The target is a bacterial DUF3846 domain-containing protein.

Target sequence: MAAETKRLGLIELTGKHLLEGLSRMKAFLIDPAARTVTAYNFYGHQDDIAKAIECSDVHSIRVTSNETLYVDDNGLFNDEKLDHPWELVGYDSPLVGKALLLGCDAAGDIVPSNYERIKEMVFWRTEAEASVMFSWR

Starting nanobody, numbered sequentially along the chain: QVQLQESGGGLVQAGGSLRLSCAASGTTSRIFLMGWYRQAPGKERELVAGITSRGSTKYADSVKSRFTISRDNAKNTVYLQMNSLKPEDTAVYYCAADVLLGLVERYWGQGTQVTVSS

The predicted pose of the binder on its target:
Amino acid sequence: MAAETKRLGLIELTGKHLLEGLSRMKAFLIDPAARTVTAYNFYGHQDDIAKAIECSDVHSIRVTSNETLYVDDNGLFNDEKLDHPWELVGYDSPLVGKALLLGCDAAGDIVPSNYERIKEMVFWRTEAEASVMFSWR
Amino acid sequence: QVQLQESGGGLVQAGGSLRLSCAASGTTSRIFLMGWYRQAPGKERELVAGITSRGSTKYADSVKSRFTISRDNAKNTVYLQMNSLKPEDTAVYYCAADVLLGLVERYWGQGTQVTVSS
């Protein structure tokens, strides 16, 4: 009786994340459509960042010596993303689309982030401002 | 204010090549997006190619593989290499530059005529 119950429970431990050896990393997700910056559990390698922020090509911005922000590199060319522009303190280009903050180590590898101050560095633009900013479309 | 100086337009035979240049001056702020637009008589202005300060590019489908946009950030200059030109590429070509000054400000050049003869 007890042995059969234990064996059935083990099947649920073979999730994709365990099979690929992926570890959970604390990150922060910037969602301009929702106007949120939230703690986010990132599973994956560098290649999986594009999926998490829903873009084809990723650009990195150094926020601190230990924190890197990953943004949509082609977002300004995607009309669907232009309705929710946002800004990062000290960055001299508007940004669109989702972004992900992760830590980086001395080797350049991604690591978890506890940099809560990212919430203070993000500024949302209104849809009215977006219409003026991107009137070329 | 930002000023744009366009050059390189002219008359060329079909199959030929032209290189357009556009130099921007009058700003200390980064120009985060530069591009080329064109307008043929009776048609709306359309994007031909764009390039960000980071080097990301976009092309209209009609010019993909034939045109190449490039940028020299030190000179604030954008280039459009136009190869395998067709009569339907005939238009006034306009340079554009975008700067973040509280809001995005877009500046236009005066345009340069490109005429492709058959």
């Amino acid at each position: 009786m007890a042995a059969e119950t234990k064996r059935l429970g083990l099947i649920e431990l073979t999730g994709k994340h365990l099979l690929e050896g992926l570890s959970r990393m604390k990150a922060f997700l910037i969602d301009p459509a929702a106007r949120t910056v939230t703690a986010y559990n990132f599973y994956g390698h560098q290649d999986d960042i594009a999926k998490a922020i829903e873009c084809s090509d990723v650009h990195s911005i150094r926020v601190t010596s230990n924190e890197t922000l990953y943004v949509d590199d082609n977002g300004l060319f995607n009309d669907e993303k232009l309705d929710h522009p946002w800004e990062l303190v000290g960055y001299d280009s508007p940004l669109v689309g989702k972004a992900l903050l992760l830590g980086c180590d001395a080797a350049g590898d991604i690591v978890p982030s506890n940099y809560e101050r990212i919430k203070e560095m993000v500024f949302w633009r209104t849809e009215a401002e977006a219409s003026v900013m991107f009137s070329w479309r | 204010q930002v000023q744009l100086q366009e050059s390189g337009g002219g008359l060329v035979q079909a199959g030929g090549s032209l290189r357009l240049s556009c130099a921007a001056s009058g700003t200390t702020s980064r120009i985060f997006l530069m591009g080329w637009y064109r307008q043929a008589p009776g048609k709306e202005r359309e994007l031909v190619a764009g390039i960000t300060s980071r080097g990301s590019t976009k092309y209209a489908d009609s010019v993909k593989s034939r045109f190449t946009i490039s940028r020299d950030n030190a000179k604030n200059t954008v280039y459009l290499q136009m190869n395998s030109l067709k009569p339907e590429d005939t238009a006034v070509y306009y340079c554009a530059a975008d700067v973040l000054l509280g809001l995005v400000e877009r500046y236009w050049g005066q345009g340069t005529q490109v005429t492709v003869s058959s």

All structures and effects on binding here are a model's best guesses, computed rather than measured.

Problem: How does the Ser53Lys variant compare with the starting design in affinity?

Solution: It is predicted to do better, and becomes the baseline. In CDR2, Ser53 has no lasting contact with the target, whereas the longer, positively charged lysine forms a salt bridge with the target's Asp92. That pairing apparently outweighs the loss of the binder's Arg30 bridge to the same aspartate and its Ser56 hydrogen bond to the target's Asp73.

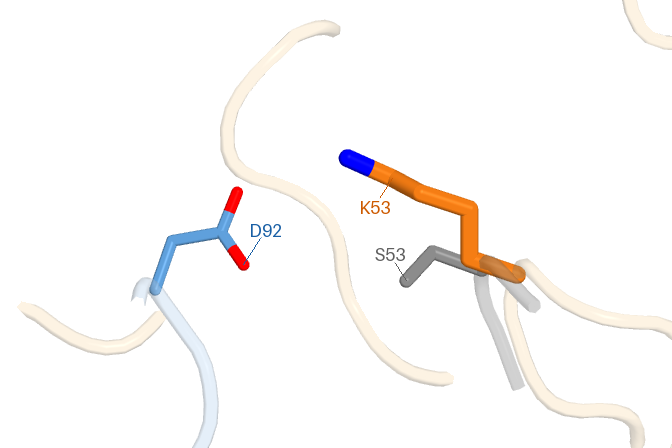
Ser53Lys beside Asp92, with the old side chain in gray, the new one in orange and target residues in blue. The close-ups each come from a single predicted structure, whose polar contacts are dashed; only those that persist from model to model count as bonds in the text.

Problem: Does Val104Thr leave affinity intact?

Solution: Yes, predicted affinity is about the same, and the baseline stays. Valine in CDR3 rests against the target's Met133. Threonine, similar in shape, keeps that contact and adds a hydrogen bond to the methionine's backbone, perhaps only repaying the cost of taking its hydroxyl out of water.

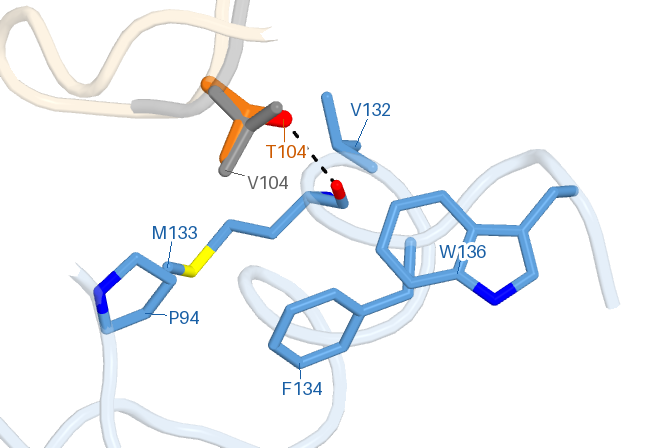
Val104Thr with the target's Pro94, Met133 and Trp136.

Problem: How would a binder carrying Arg30Asn/Leu33Phe/Gly50Ala/Leu100Gln fare?

Solution: Likely far worse than the baseline, so the set is dropped. Beforehand, Arg30 and Leu33 in CDR1 graze the target's Asp92 and lean on its Phe77, respectively. Gly50 in CDR2 skims that phenylalanine, and Leu100 in CDR3 covers the target's Glu87, Ser93 and Pro94. The variant cannot be placed reliably, so crowding near Phe77 and lost nonpolar contact at Pro94 are only guesses.

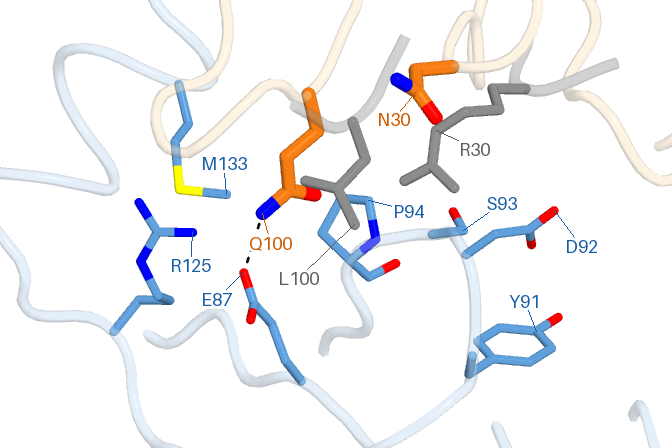
Leu100Gln and Arg30Asn with the target's Glu87, Asp92, Ser93 and Pro94.

Problem: Would Arg54Asn/Asp98Arg/Leu100Thr/Arg106Tyr help or hurt the interaction?

Solution: Hurt badly, the model predicts, and the baseline stands. Arg54 in CDR2 normally hydrogen-bonds to the target's His59 and Tyr91 and pairs with its Asp73. In CDR3, Asp98 and Arg106 touch the target's Trp136, and Leu100 its Pro94 patch. Shortening residues 54 and 100 may give up useful contacts, but no trustworthy binding position emerges to check this.

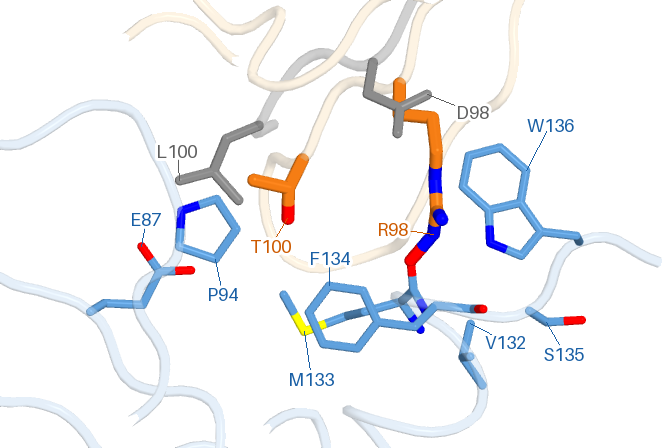
Leu100Thr and Asp98Arg with the target's Glu87, Pro94, Met133 and Trp136.

Problem: How does Phe32Tyr/Ser56Leu/Leu100Tyr/Arg106Lys compare with the baseline?

Solution: It falls far short in the prediction and is discarded. Phe32 in CDR1 originally lies against the target's Leu76, Ser93 and Pro94, and Ser56 in CDR2 hydrogen-bonds to its Asn74. Leucine cannot make that bond, and the tyrosines bring hydroxyls to the Pro94 patch. With the variant's placement uncertain, no single substitution can be blamed.

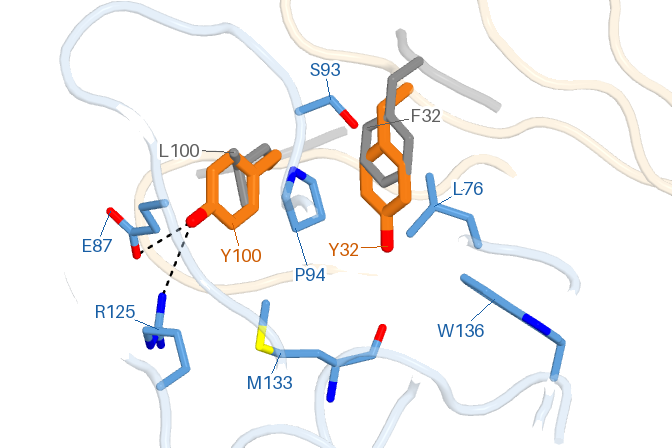
Leu100Tyr and Phe32Tyr with the target's Leu76, Glu87, Pro94 and Trp136.

Problem: Does Arg30Tyr preserve affinity?

Solution: No, predicted affinity drops, so arginine stays. This CDR1 residue only brushes the target's Asp92, but tyrosine finds no consistent partner, and the binder's Leu103 loses the target's Met133. Even a loosely held positive charge may help near an acidic surface.

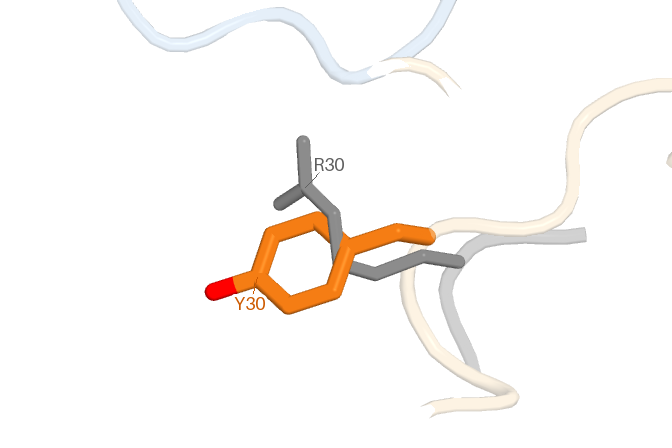
Arg30Tyr, with no target residue near enough to draw.

Problem: Were the binder to carry Leu100Trp, how would it fare?

Solution: Likely better, making this the new baseline. Tryptophan keeps leucine's contacts with the target's Glu87, Ser93 and Pro94 and extends to its Asp92 and Met133. The broad ring seems to cover this patch more fully from CDR3, even though the binder's Leu103 lets go of Met133.

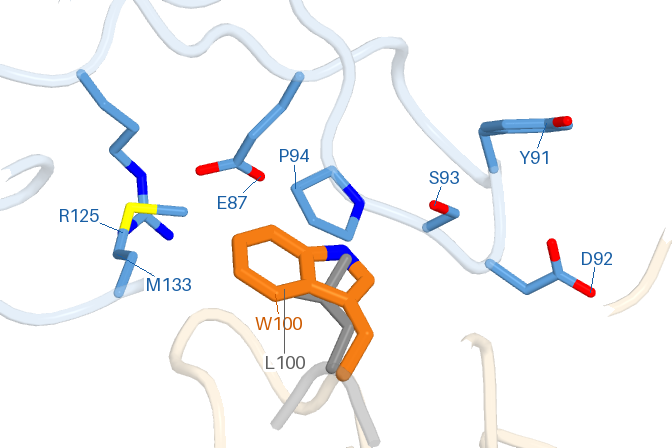
Leu100Trp with the target's Glu87, Asp92, Ser93, Pro94 and Met133.

Problem: Would Gly102Pro help or hurt?

Solution: It is predicted to hurt greatly, so glycine stays. The contacts do not explain why: the backbone hydrogen bond to the target's Arg125 survives, and the binder's Val104 even gains the target's Trp136. Proline's rigid ring may strain a part of CDR3 that needs glycine's freedom.

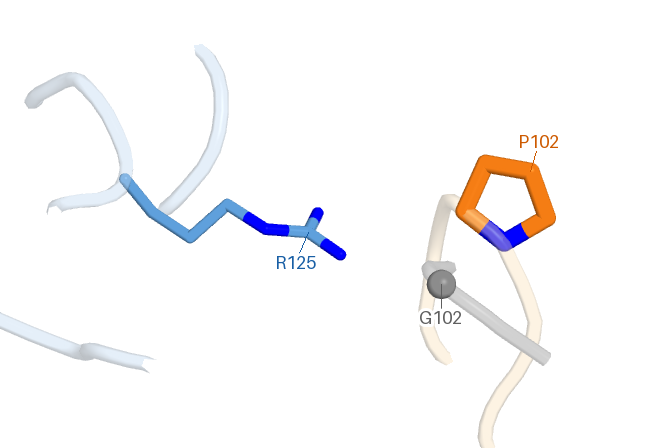
Gly102Pro beside the target's Arg125.

Problem: How does Phe32Leu measure up against the baseline?

Solution: The predictions match closely, and phenylalanine is retained. Leucine holds the target's Leu76 and Pro94 but gives up its Ser93 and Trp136. Among other shifts, the bridge to the target's Asp92 passes from the binder's Lys53 to Arg30, Leu33 gains the target's Leu76, and Gly102 loses its hydrogen bond. These changes seem to balance, suggesting that a smaller hydrophobic residue can serve here.

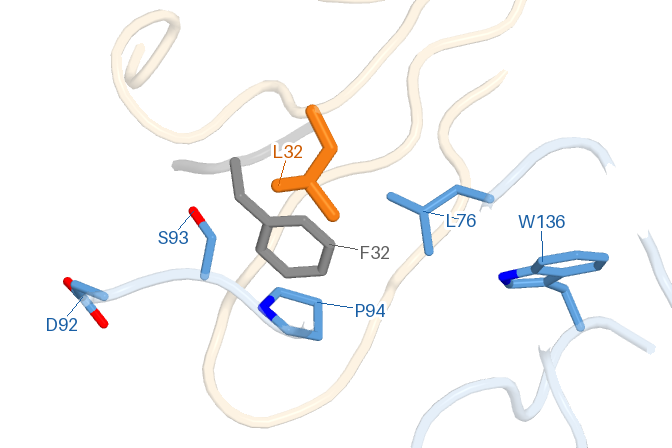
Phe32Leu with the target's Leu76, Ser93, Pro94 and Trp136.

Problem: Does affinity survive Thr52Ser?

Solution: No, it falls steeply in the model, and threonine stays. Thr52 in CDR2 presses against the target's Phe77, which serine hardly reaches. The only difference is a methyl group, so that small nonpolar contact probably matters a great deal. A new contact between the binder's Val104 and the target's Trp136 does not compensate.

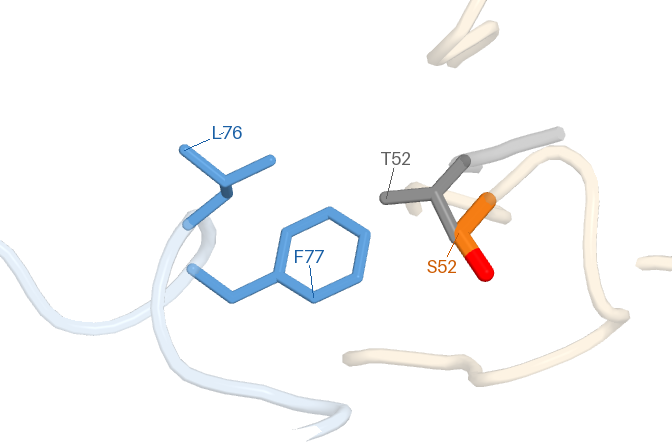
Thr52Ser with the target's Leu76 and Phe77.

Problem: How would a binder with Phe32Tyr/Arg54Asn/Lys58Phe/Asp98His fare?

Solution: Likely far worse, leaving the baseline unchanged. In CDR2, Asn54 still touches the target's His59 but lacks arginine's hydrogen bonds to it and Tyr91, while Phe58 keeps the target's Phe77 but loses lysine's salt bridge to its Asp79. The target's Trp136 loses contact with residue 32 and gains a firmer one with His98. The missing polar bonds are plausible causes, though this round isolates none.

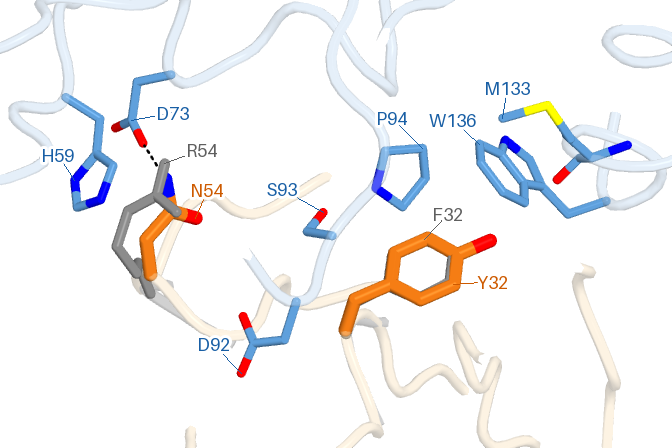
Phe32Tyr and Arg54Asn with the target's His59, Asp73, Pro94 and Trp136.

Problem: Would Phe32Met/Arg54Tyr/Ser56Thr/Thr57Tyr help or hurt?

Solution: Hurt considerably, by prediction, so none is kept. Met32 gives up the target's Ser93 and Trp136. In CDR2, Tyr54 bonds to the target's Tyr91 but no longer to its His59, Thr56 shifts its hydrogen bond from the target's Asn74 to Asp73, and Tyr57 swaps one glancing contact for another. Contacts appear elsewhere, but the binder's Lys53 bridge disappears. Weaker attraction to the target's aspartates may contribute.

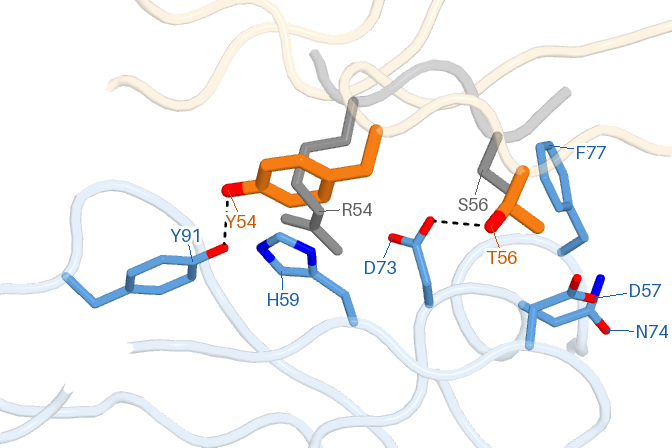
Ser56Thr and Arg54Tyr with the target's Asp57, His59, Asp73, Asn74 and Tyr91.

Problem: How does Ser56Arg compare with the baseline?

Solution: It outperforms it in the prediction and takes its place. Serine hydrogen-bonds to the target's Asn74. Arginine instead forms salt bridges with the target's Asp57 and Asp73 and lies along its Phe77. A long side chain with a positive tip appears well suited to acids beside an aromatic ring.

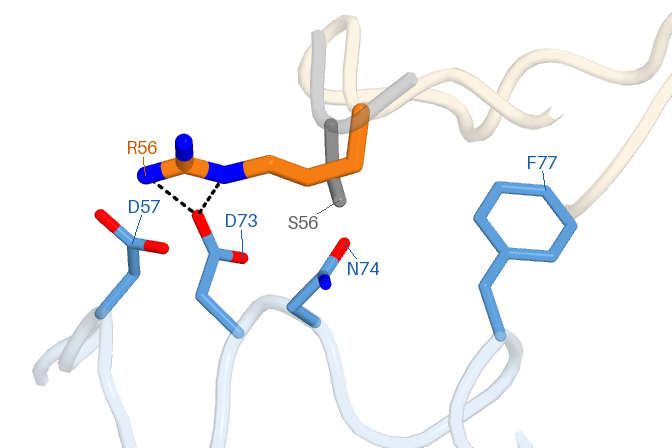
Ser56Arg with the target's Asp57, Asp73, Asn74 and Phe77.

Problem: Does Trp100Leu leave affinity intact?

Solution: No, computed affinity drops, and tryptophan stays. Leucine cannot reach the target's Met133, and the binder's Arg30 slips off the target's Asp92. The binder's Leu103 returns to Met133, apparently a poorer arrangement. This reversal supports the earlier preference for tryptophan.

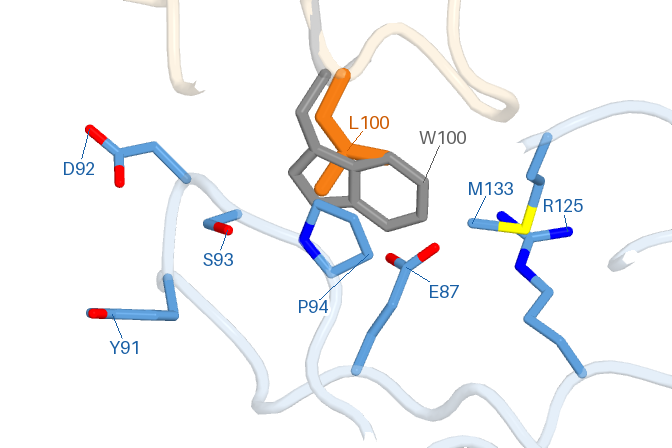
Trp100Leu with the target's Glu87, Asp92, Pro94 and Met133.

Problem: How would the binder fare with Leu103Ile?

Solution: Likely on par with the baseline, which stands. This CDR3 leucine now only grazes the target's Arg125, and isoleucine has no regular contact, so there is presumably little to lose.

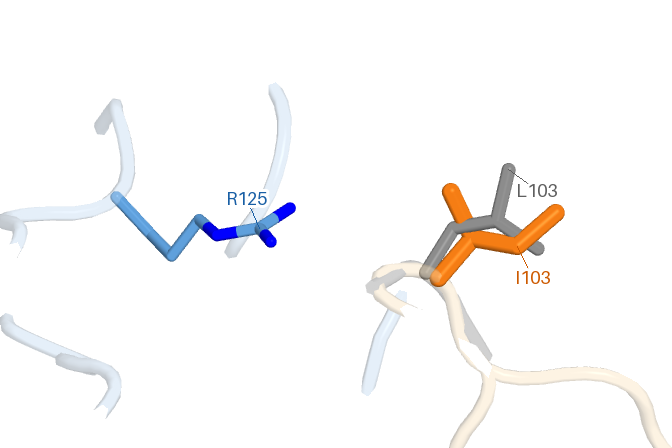
Leu103Ile near the target's Arg125.

Problem: Would Lys58Tyr help or hurt?

Solution: The model expects it to hurt severely, so lysine stays. Tyrosine still meets the target's Phe77 but cannot form a salt bridge with its Asp79. The binder's Arg56 also slides from Phe77 toward Asn74, while its framework Tyr37 gains the target's Trp136. The lost charge is a likely cause, consistent with the earlier Phe58 variant.

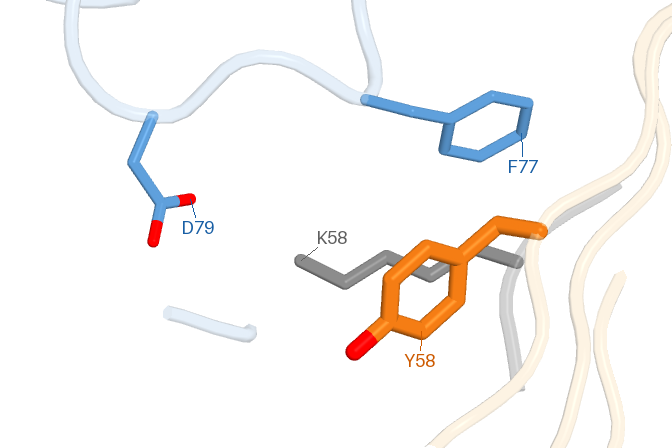
Lys58Tyr with the target's Phe77 and Asp79.

Problem: How does Arg54His/Leu103Ile/Val104Thr/Arg106Lys compare with the baseline?

Solution: It is predicted to do better, and the whole set is carried forward. His54 trades arginine's salt bridge and its bond to the target's Tyr91 for close contact and hydrogen bonds with both His59 and Asp73 of the target. In CDR3, Ile103 stays clear, Thr104 bonds to the backbone of the target's Met133, and Lys106 keeps arginine's bond to its Ser135. The binder's Asp98 also settles against the target's Trp136. Ile103 and Thr104 are each neutral alone, so histidine's compact fit is an appealing explanation, but Lys106 or the combination could be responsible.

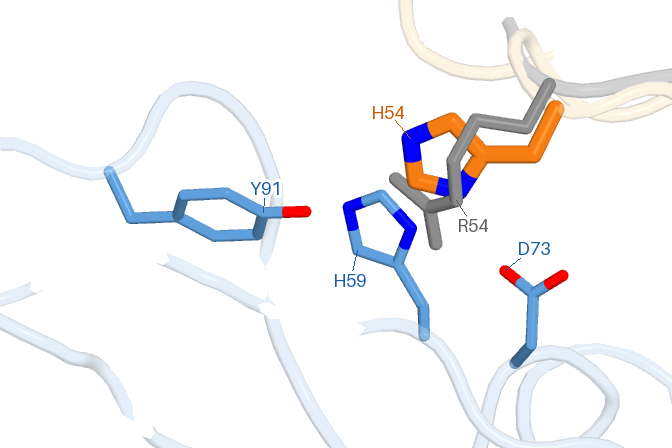
Arg54His with the target's His59, Asp73 and Tyr91.

Problem: Does Phe32Leu/Lys53His/Asp98Glu/Trp100Asp preserve affinity?

Solution: No, predicted affinity plunges, and the baseline stands. The variant has no dependable placement, so its contacts are unknown. His53 would probably forfeit the bridge to the target's Asp92, and Asp100 would replace a broad ring with a negative charge near that residue and the target's Glu87. Leu32, tolerated alone, and Glu98 alter side chains that touch the target's Trp136. Their individual effects cannot be separated.

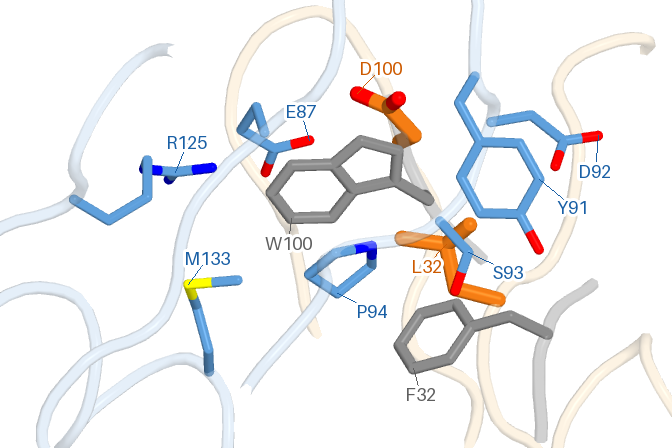
Phe32Leu and Trp100Asp with the target's Glu87, Asp92, Pro94 and Met133.

The best design carries Ser53Lys/Arg54His/Ser56Arg/Leu100Trp/Leu103Ile/Val104Thr/Arg106Lys. It is predicted to bind far better than the start, with a confidently modelled interface.

Final sequence: QVQLQESGGGLVQAGGSLRLSCAASGTTSRIFLMGWYRQAPGKERELVAGITKHGRTKYADSVKSRFTISRDNAKNTVYLQMNSLKPEDTAVYYCAADVWLGITEKYWGQGTQVTVSS

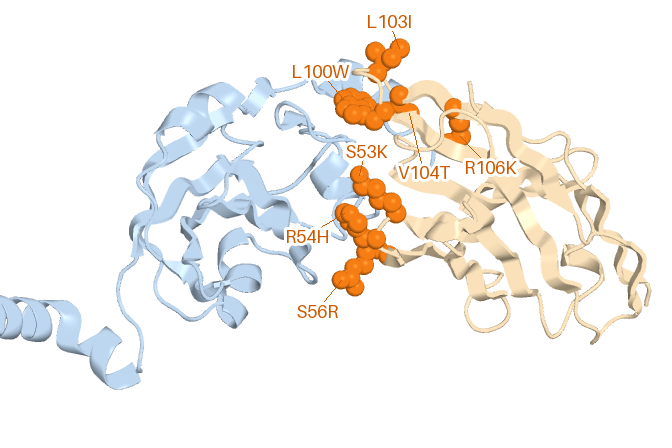
The final complex, with the target in pale blue, the binder in pale orange and side chains that differ from the start as orange spheres.

For this target, the predictions favor positive charges in CDR2 facing its aspartates: Lys53 for Asp92, Arg56 for Asp57 and Asp73, and Lys58 for Asp79. Between them, binder position 54 seems to suit a hydrogen-bonding residue that reaches the target's His59 and Asp73, with histidine in the best combination.

They also favor close nonpolar cover, with the binder's Thr52 against the target's Phe77, Trp100 spanning its Pro94 and Met133, and phenylalanine or leucine at position 32 over its Leu76 and Pro94. Binder positions 103 and 104 tolerate conservative swaps.

The predictions argue against tyrosine at binder positions 30 and 58, serine at 52, proline at 102 and shrinking Trp100 to leucine. Changing several contact residues together also usually fares badly, and obscures which substitution is responsible.